# A minibinder against a Neisseria DUF6968 protein

The binder covers a surface where an exposed β-strand edge runs beside a helix, with hydrophobic side chains between them and an acidic loop at one end. This surface belongs to the target, a DUF6968 family protein from an unclassified Neisseria.

Target sequence: MTKTALLSRHNAFAHRVLEVAGQPGETVEVFIGKPEIYHDNEEEWIRHYRIVGAGKDFNFGVIGIDGIQALQHALTLIDASIIGADMQLTWLGQDDLGFVKSETS

Starting binder, 94 residues: RRRRRFNIRIIPPFDEGNFAELMAAFIKGLLKIVKENEEEEDEEKEEIIEELEELEEEAIEAKENGDEEEIEKAQAKFSRLFGRLFILMLEAAQ

Predicted starting complex, target first:
Amino acid sequence: MTKTALLSRHNAFAHRVLEVAGQPGETVEVFIGKPEIYHDNEEEWIRHYRIVGAGKDFNFGVIGIDGIQALQHALTLIDASIIGADMQLTWLGQDDLGFVKSETS
Amino acid sequence: RRRRRFNIRIIPPFDEGNFAELMAAFIKGLLKIVKENEEEEDEEKEEIIEELEELEEEAIEAKENGDEEEIEKAQAKFSRLFGRLFILMLEAAQ
């Protein structure tokens, strides 16, 4: 049996629901996983993230020096993934999705 | 000597046959973020951008050919280039 720990609201550490701009009722969900030590190396902590909806399902793991850094990485990479996929998303009616602090809002 | 307070590695998706699409989207997003920073010209930044653009094409081609060894090489190249680029992004934000 293969490992099937896909992120969902049941096992995720954090969850956000985004709306697809111009398509009422269509959503994209973002999940961030719990911090885990990667391959028994205390200097490698992994956090998974998943972006699912609008015909996409992105699943990435990102490693940092500890669970905090891995979370910081995950937030940046979630933003990059959404941008690269040309997703037009809003959060609570705003274009700023709130994953990475903006210099200007 | 412990001067390393930073580590980053990305573990790309291995589910389904959409790896190349996800890699291309991810690289495109990074390039857009880097290019949108209103920073001065930086030869290292431009070199990394060029290498990432080449890597995007290589990853797409490797996936189209079903060349698993070339896909693994592209993943390794991505991980190395991403780390350099991410550090530059953090430095530019400071």
């Amino acid at each position: 049996m293969t490992k099937t720990a896909l992120l969902s609201r049941h096992n995720a550490f954090a969850h956000r629901v985004l709306e697809v701009a111009g398509q009422p009722g269509e959503t994209v969900e973002v999940f961030i996983g719990k911090p885990e030590i990667y391959h028994d190396n205390e200097e490698e902590w992994i956090r998974h993230y998943r972006i699912v909806g609008a015909g996409k399902d992105f699943n990435f793991g990102v490693i940092g020096i500890d669970g905090i850094q891995a979370l910081q990485h995950a937030l940046t990479l979630i933003d990059a993934s959404i941008i690269g996929a040309d997703m037009q998303l809003t959060w609570l009616g705003q274009d700023d999705l709130g994953f990475v602090k903006s210099e200007t809002s | 000597r412990r001067r390393r307070r930073f580590n980053i590695r990305i573990i790309p998706p291995f589910d389904e046959g959409n790896f190349a699409e996800l890699m291309a989207a991810f690289i495109k997003g990074l390039l857009k973020i880097v290019k949108e920073n209103e920073e001065e010209e930086d030869e290292e930044k431009e070199e990394i951008i060029e290498e990432l653009e080449e890597l995007e094409e290589e990853a797409i081609e490797a996936k189209e050919n079903g060349d698993e060894e070339e896909i693994e090489k592209a993943q390794a190249k991505f991980s190395r280039l991403f780390g350099r680029l991410f550090i530059l992004m953090l430095e530019a934000a400071q």

All structures here are computed, and each change in binding is a model's estimate of the variant's interface, not a measurement.

At the start, the binder's strand 1 pairs with target Gly61 and Ile63, while its N-terminal loop meets target Gln69 and His73. Its helix 1 lies across target Phe58, Phe60 and the target helix, which binder helix 3 also touches. All mutations are in the binder, and each mutant is built from and compared with the current lead, the best design so far.

## The paired strand and helix 1

The first mutant combines p.Ile8Val in the N-terminal loop, p.Ile11Val in strand 1 and p.Phe26Ile in helix 1, and it comes out ahead in the prediction. Binder Val8 still touches target His73, and Val11 keeps target Tyr38, Ile46 and Ile63 along with the backbone hydrogen bond to Gly61. Binder Ile26 retains target Phe60 but gives up Leu77 and Ser81. Smaller side chains may let the surfaces settle together, though no single mutation can be credited. All three carry forward.

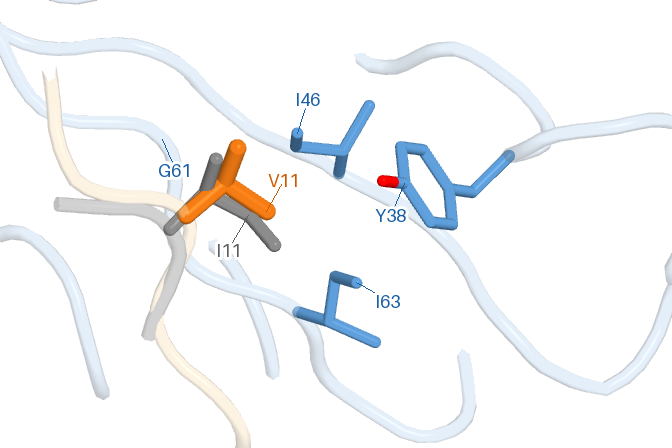
Binder p.Ile11Val beside target Tyr38, Ile46, Gly61 and Ile63, with the old side chain gray, the new one orange and target residues blue. Throughout, dashed lines are the polar contacts of just the one model drawn; the discussion ignores those that don't recur across predictions.

Pairing p.Phe6Val in the loop with p.Leu22Thr in helix 1 is predicted to be harmless but no help. Binder Val6 only grazes target His73, where the ring had rested, while Thr22 keeps target Phe58 and Phe60. New polar contacts to target Glu43 may offset the lost packing. The current lead stays.

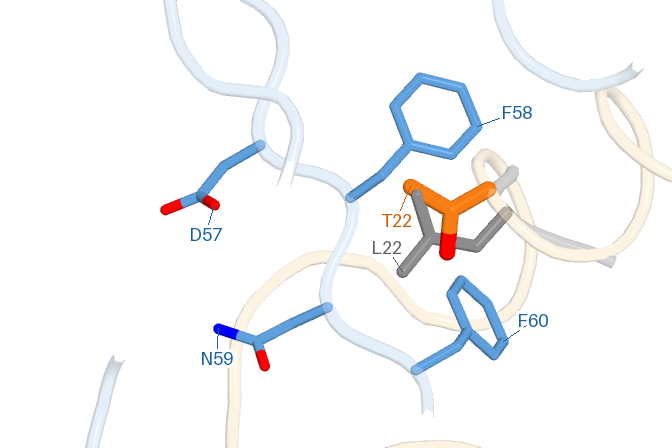
Binder p.Leu22Thr beside target Asp57, Phe58, Asn59 and Phe60.

With p.Leu22Val in helix 1 and p.Asn37Ser in a later loop, predicted binding is stronger. Binder Val22 holds the same target phenylalanines as leucine, and position 37 has no lasting contact in either form. Binder Phe19 now reaches target Phe60 and binder Ile26 reaches target Ser81, suggesting that helix 1 sits more snugly. Both mutations are kept.

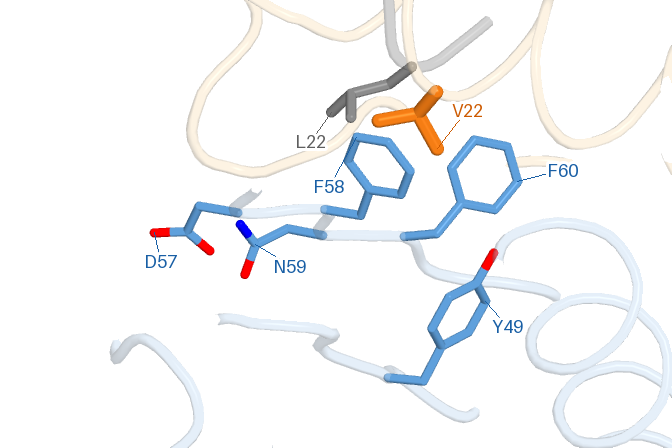
Binder p.Leu22Val with target Tyr49, Phe58 and Phe60.

The calculation favors the next pair, p.Pro13Val in the loop after strand 1 and p.Ala25Tyr in helix 1. Binder Pro13 touched only target Asn59, whereas valine adds His48 and Phe60. Binder Tyr25 adds target Gly84 to the Phe58 and Ala85 that alanine met. The broader packing plausibly outweighs the N-terminal loop's loss of backbone hydrogen bonds to target Gln69 and His73. Both join the current lead.

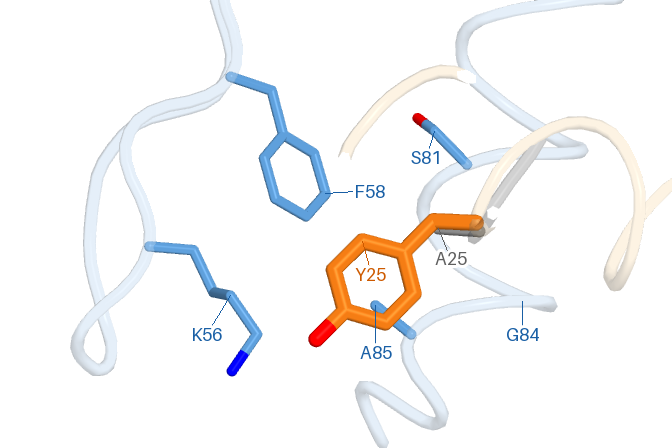
Binder p.Ala25Tyr among target Lys56, Phe58, Ser81, Gly84 and Ala85.

Alone, p.Arg9Phe in strand 1 is predicted to be harmful. The backbone still pairs with target Ile63 and the ring gains target Tyr38, but the salt bridge to target Glu44 disappears. Added packing seems a poor exchange for charge beside this acidic loop, and arginine stays.

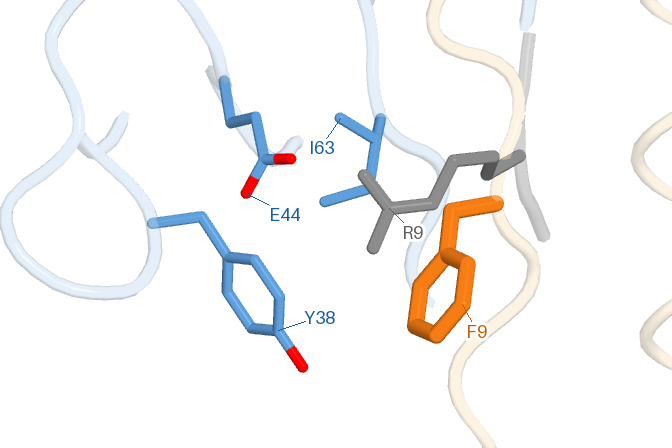
Binder p.Arg9Phe near target Tyr38, Glu44 and Ile63.

A mutant carrying p.Ile10Thr in strand 1 and p.Lys28Tyr in helix 1 comes out behind in the prediction. Binder Thr10 loses isoleucine's contact with target Phe60 and merely brushes Val62, while binder Tyr28 touches target Gly84 as lysine did. A hydroxyl facing hydrophobic surface is a possible cause. Neither mutation is kept.

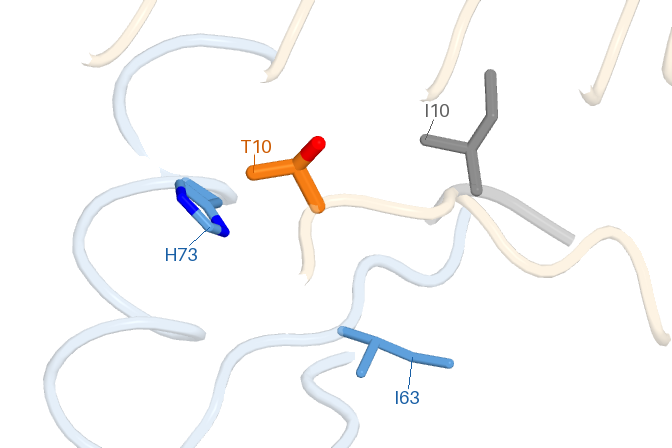
Binder p.Ile10Thr near target Ile63 and His73, with the old binder overlaid on the new pose.

Together, p.Tyr25Phe and p.Ile26Arg in helix 1 and p.Phe86Tyr in helix 3 make predicted binding much weaker. Positions 25 and 26 keep their partners, and binder Tyr86 even adds a hydrogen bond to target Gln72. Placing arginine's charge against target Phe60 may be costly, but its effect is not isolated. The set is dropped.

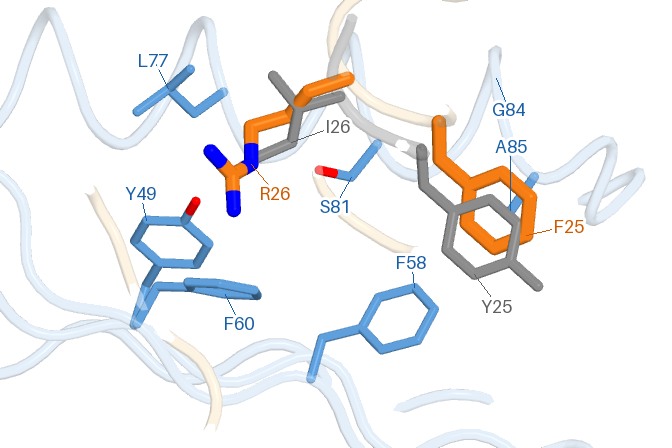
Binder p.Tyr25Phe and p.Ile26Arg with target Phe58, Phe60, Leu77, Ser81 and Ala85.

Combining p.Arg3Ala near the N-terminus with p.Ile10Tyr in strand 1 leaves the design less likely to bind, by the model. Position 3 has no stable partner before or after. Binder Tyr10 trades target Phe60 for Val62, perhaps because the large, hydroxyl-tipped ring fits poorly where isoleucine sat. The current lead is unchanged.

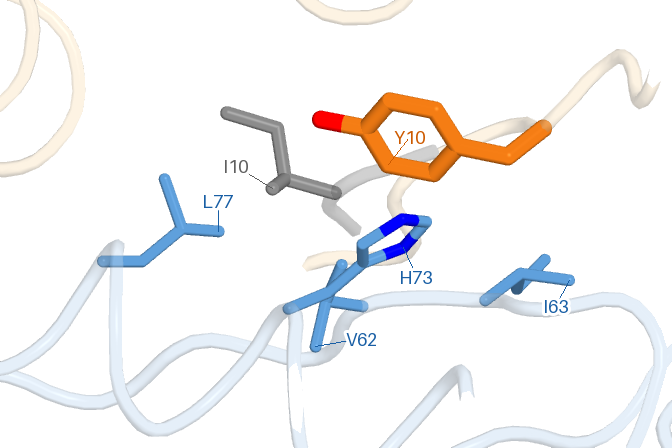
Binder p.Ile10Tyr near target Val62, Ile63, His73 and Leu77, with the old binder overlaid on the new pose.

## The loops flanking the strand

In the N-terminal loop, p.Asn7Lys is predicted to be helpful. Asparagine had no steady partner in the current lead, whereas lysine lies along target Glu44 and Ile65 and forms a salt bridge with Glu44. The loop's backbone hydrogen bonds to target Gln69 and His73 also return. The long, positive side chain probably anchors the loop, and it carries forward.

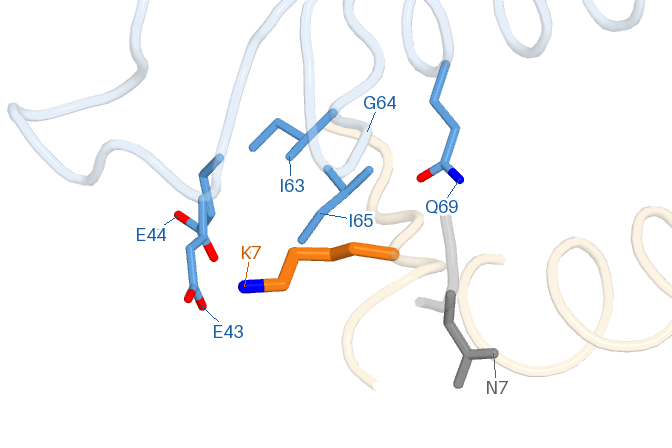
Binder p.Asn7Lys beside target Glu43, Glu44, Ile65 and Gln69.

The pair of p.Lys7Leu in that loop and p.Tyr25Pro in helix 1 is strongly disfavored by the calculation. Binder Leu7 still touches target Glu44 but cannot form the salt bridge, and its backbone bond to target Gln69 goes. Binder Pro25 keeps tyrosine's partners, yet proline lacks an amide hydrogen and may distort the helix. Either could contribute, and both are discarded.

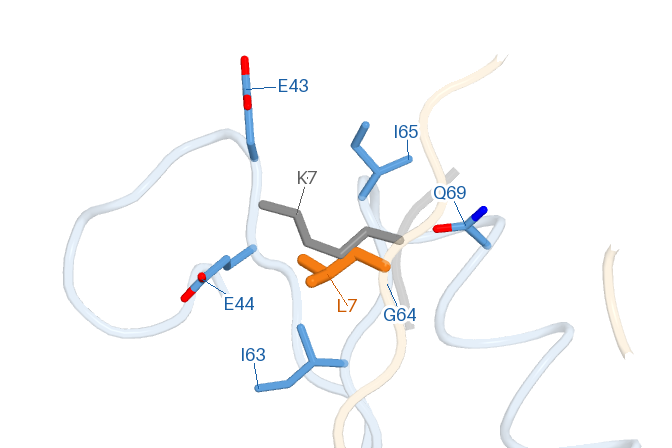
Binder p.Lys7Leu beside target Glu44, Ile63, Gly64 and Gln69.

Predicted binding weakens with p.Glu16Gly, p.Val22Leu and p.Tyr25Phe, all in helix 1. Binder Gly16 loses glutamate's contact with target Met1, while positions 22 and 25 keep their partners. Glycine may loosen the helix, or leucine may undo a closer fit, but the contacts cannot separate these ideas. None is retained.

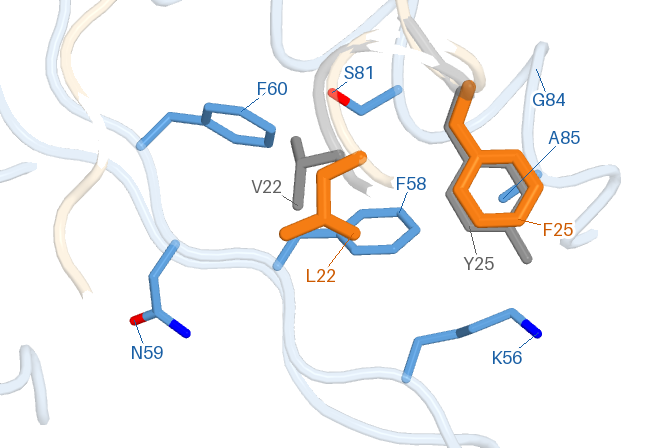
Binder p.Tyr25Phe and p.Val22Leu with target Phe58, Phe60, Gly84 and Ala85.

With p.Phe6Leu before the strand and p.Val13Glu after it, the mutant falls behind in the prediction. Binder Leu6 keeps target Gln69 but loses His73. Binder Glu13 gains a hydrogen bond to target His48 but loses Gly61, and its charge may be unwelcome beside target Phe60. The current lead stands.

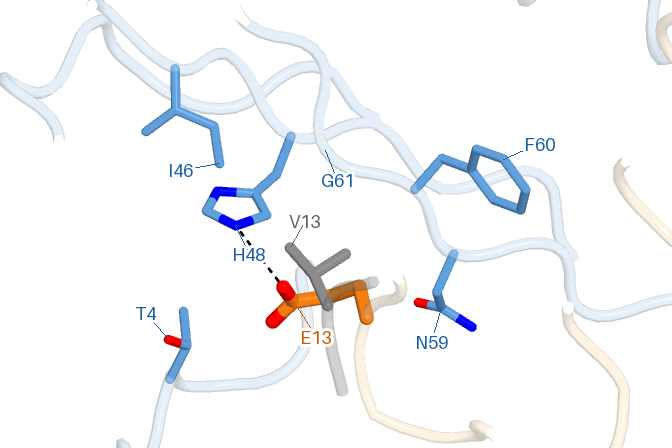
Binder p.Val13Glu among target His48, Asn59, Phe60 and Gly61.

The loop mutations p.Arg4His, p.Lys7Gln and p.Phe14Thr are together predicted to be very harmful. Position 4 only skims target Ile65 either way. Binder Gln7 keeps its backbone hydrogen bonds but loses the salt bridge to target Glu44, and binder Thr14 largely withdraws from target Leu6 and Asn59. Losses on both sides of the strand may add up, and the set is dropped.

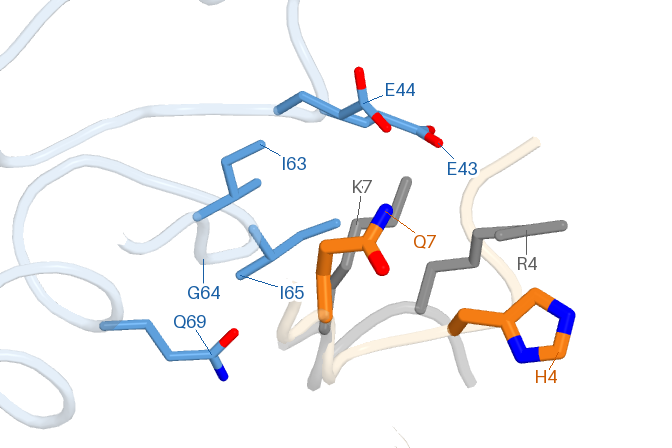
Binder p.Lys7Gln and p.Arg4His near target Glu43, Glu44, Ile65 and Gln69.

## The hydrophobic center and its rim

A mutant with p.Arg1Asn at the N-terminus and p.Phe78Met in helix 3 is far less likely to bind, by the model. Position 1 makes no steady contact in either form. Binder Phe78 rested against target Leu77, which methionine no longer holds, and binder Phe82 loses target His73. The ring may help seat helix 3, though an effect of the lost arginine cannot be excluded. Neither mutation is kept.

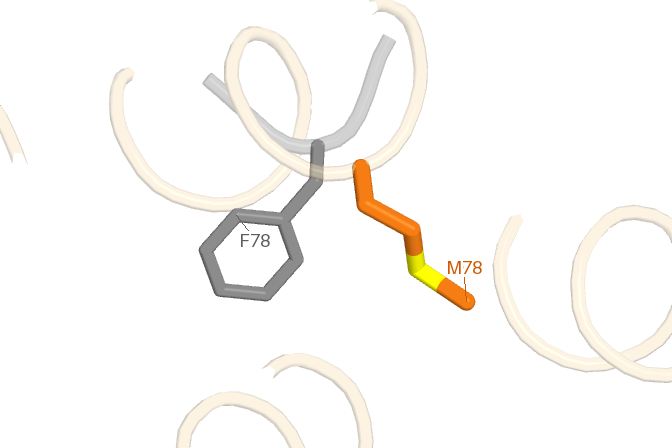
Binder p.Phe78Met, with the old binder overlaid on the new pose and no target residue near enough to draw.

The single loop mutation p.Arg5Asn is disfavored by the calculation. Its backbone hydrogen bond to target Gln69 survives, so the local contacts do not explain the result. Farther away, helix 1 loses some contact with target Met1 and Phe60. Arginine remains.

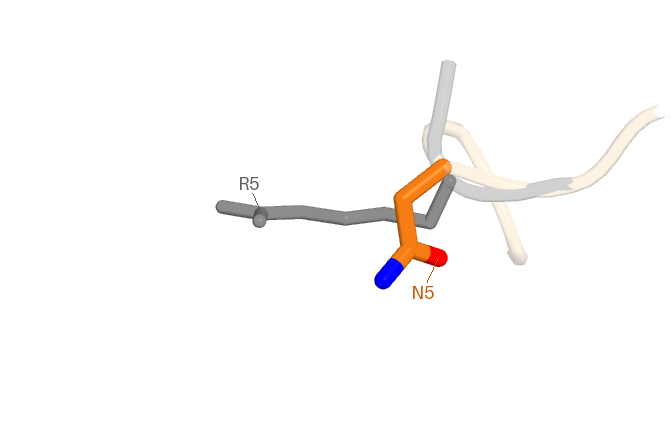
Binder p.Arg5Asn, with no target residue near enough to draw.

Next, p.Ile10Ala in strand 1 and p.Phe14Val in the following loop come out ahead in the prediction. Binder Ala10 still touches target Phe60, and Val14 keeps target Asn59 while releasing target Leu6. In helix 3, Phe78 gains target Phe60 and Phe86 gains target Thr76. Less bulk may let that helix approach, though the two mutations are not tested separately. Both are adopted.

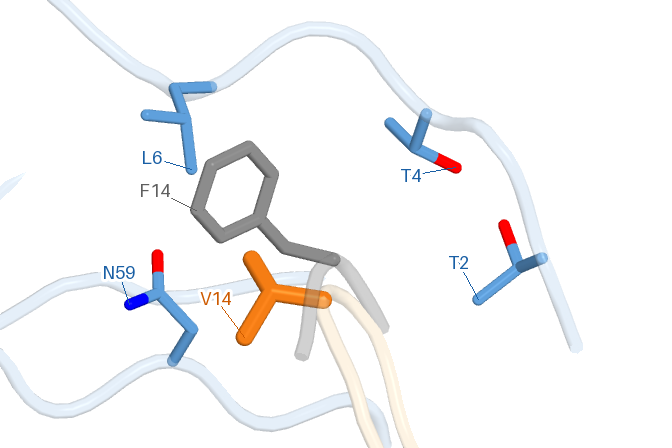
Binder p.Phe14Val near target Thr2, Thr4, Leu6 and Asn59.

Combining p.Val13Leu in the loop, p.Phe19Ile in helix 1 and p.Phe78Met in helix 3 gives much weaker predicted binding. Binder Leu13 keeps valine's partners, but Ile19 scarcely reaches target Phe60, where the ring had rested, and Met78 loses target Leu77. Thinner aromatic cover over the hydrophobic center is a plausible cause. All three are discarded.

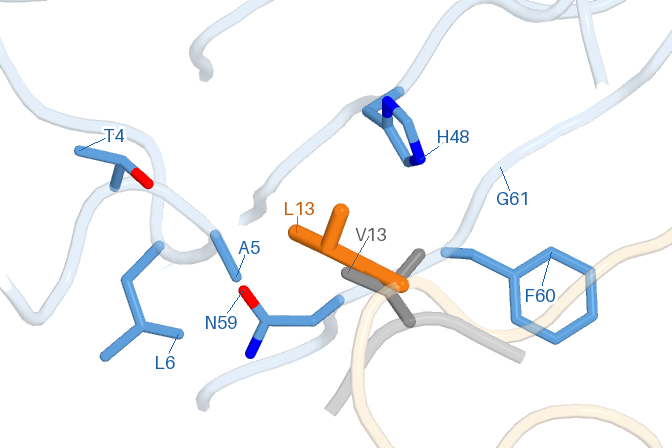
Binder p.Val13Leu among target Leu6, His48, Asn59 and Phe60.

On its own, p.Lys7Gln in the N-terminal loop is predicted to be harmful. Glutamine keeps only target Ile65, losing the salt bridge to Glu44, the contact with Ile63 and the backbone bonds to Gln69 and His73. This supports the inference that positive charge helps secure the loop. Lysine stays.

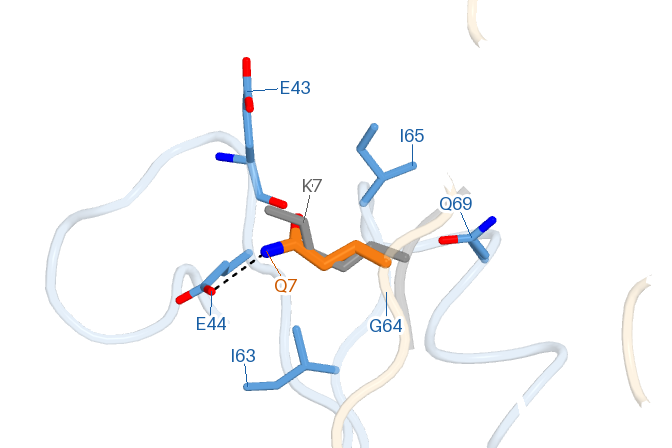
Binder p.Lys7Gln beside target Glu44, Ile63, Ile65 and Gln69.

## The whole interface

The best design overall carries p.Asn7Lys, p.Ile8Val, p.Ile10Ala, p.Ile11Val, p.Pro13Val, p.Phe14Val, p.Leu22Val, p.Ala25Tyr, p.Phe26Ile and p.Asn37Ser. It comes out far ahead of the start in the prediction, and its interface is modelled with confidence.

Final sequence: RRRRRFKVRAVPVVDEGNFAEVMAYIIKGLLKIVKESEEEEDEEKEEIIEELEELEEEAIEAKENGDEEEIEKAQAKFSRLFGRLFILMLEAAQ

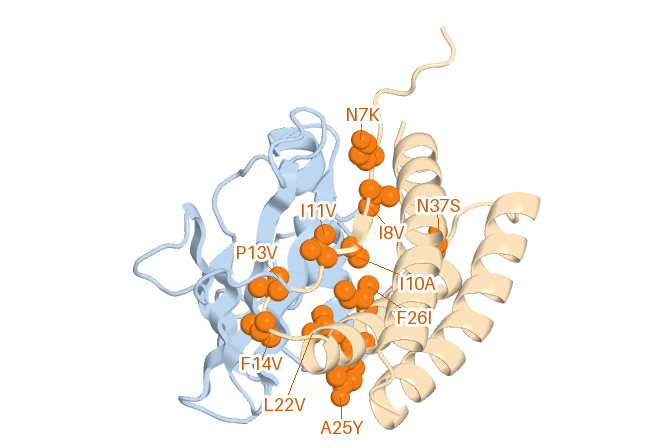
The final complex, with the target pale blue, the binder pale orange and side chains that differ from the start as orange spheres.

The predictions favor a binder whose positions 9 and 11 pair through the backbone with target Ile63 and Gly61, while Lys7 and Arg9 offer positive charge to target Glu44. Those charges have the clearest support, from single mutations. Binder Arg5 is also preferred to asparagine, for unclear reasons.

The packing preferences come from combined mutations and are less certain. The model favors compact nonpolar side chains in and around the binder's strand, with alanine at 10 and valine at 8, 11, 13 and 14. Over target Phe58, Phe60 and the neighboring helix, it favors binder Val22, Tyr25 and Ile26, with the rings of Phe19 and Phe78 retained. The calculations argue against neutral replacements at binder positions 7 and 9, hydroxyl-bearing side chains at 10, charge at 13 or 26, and proline or glycine at the tested sites in helix 1.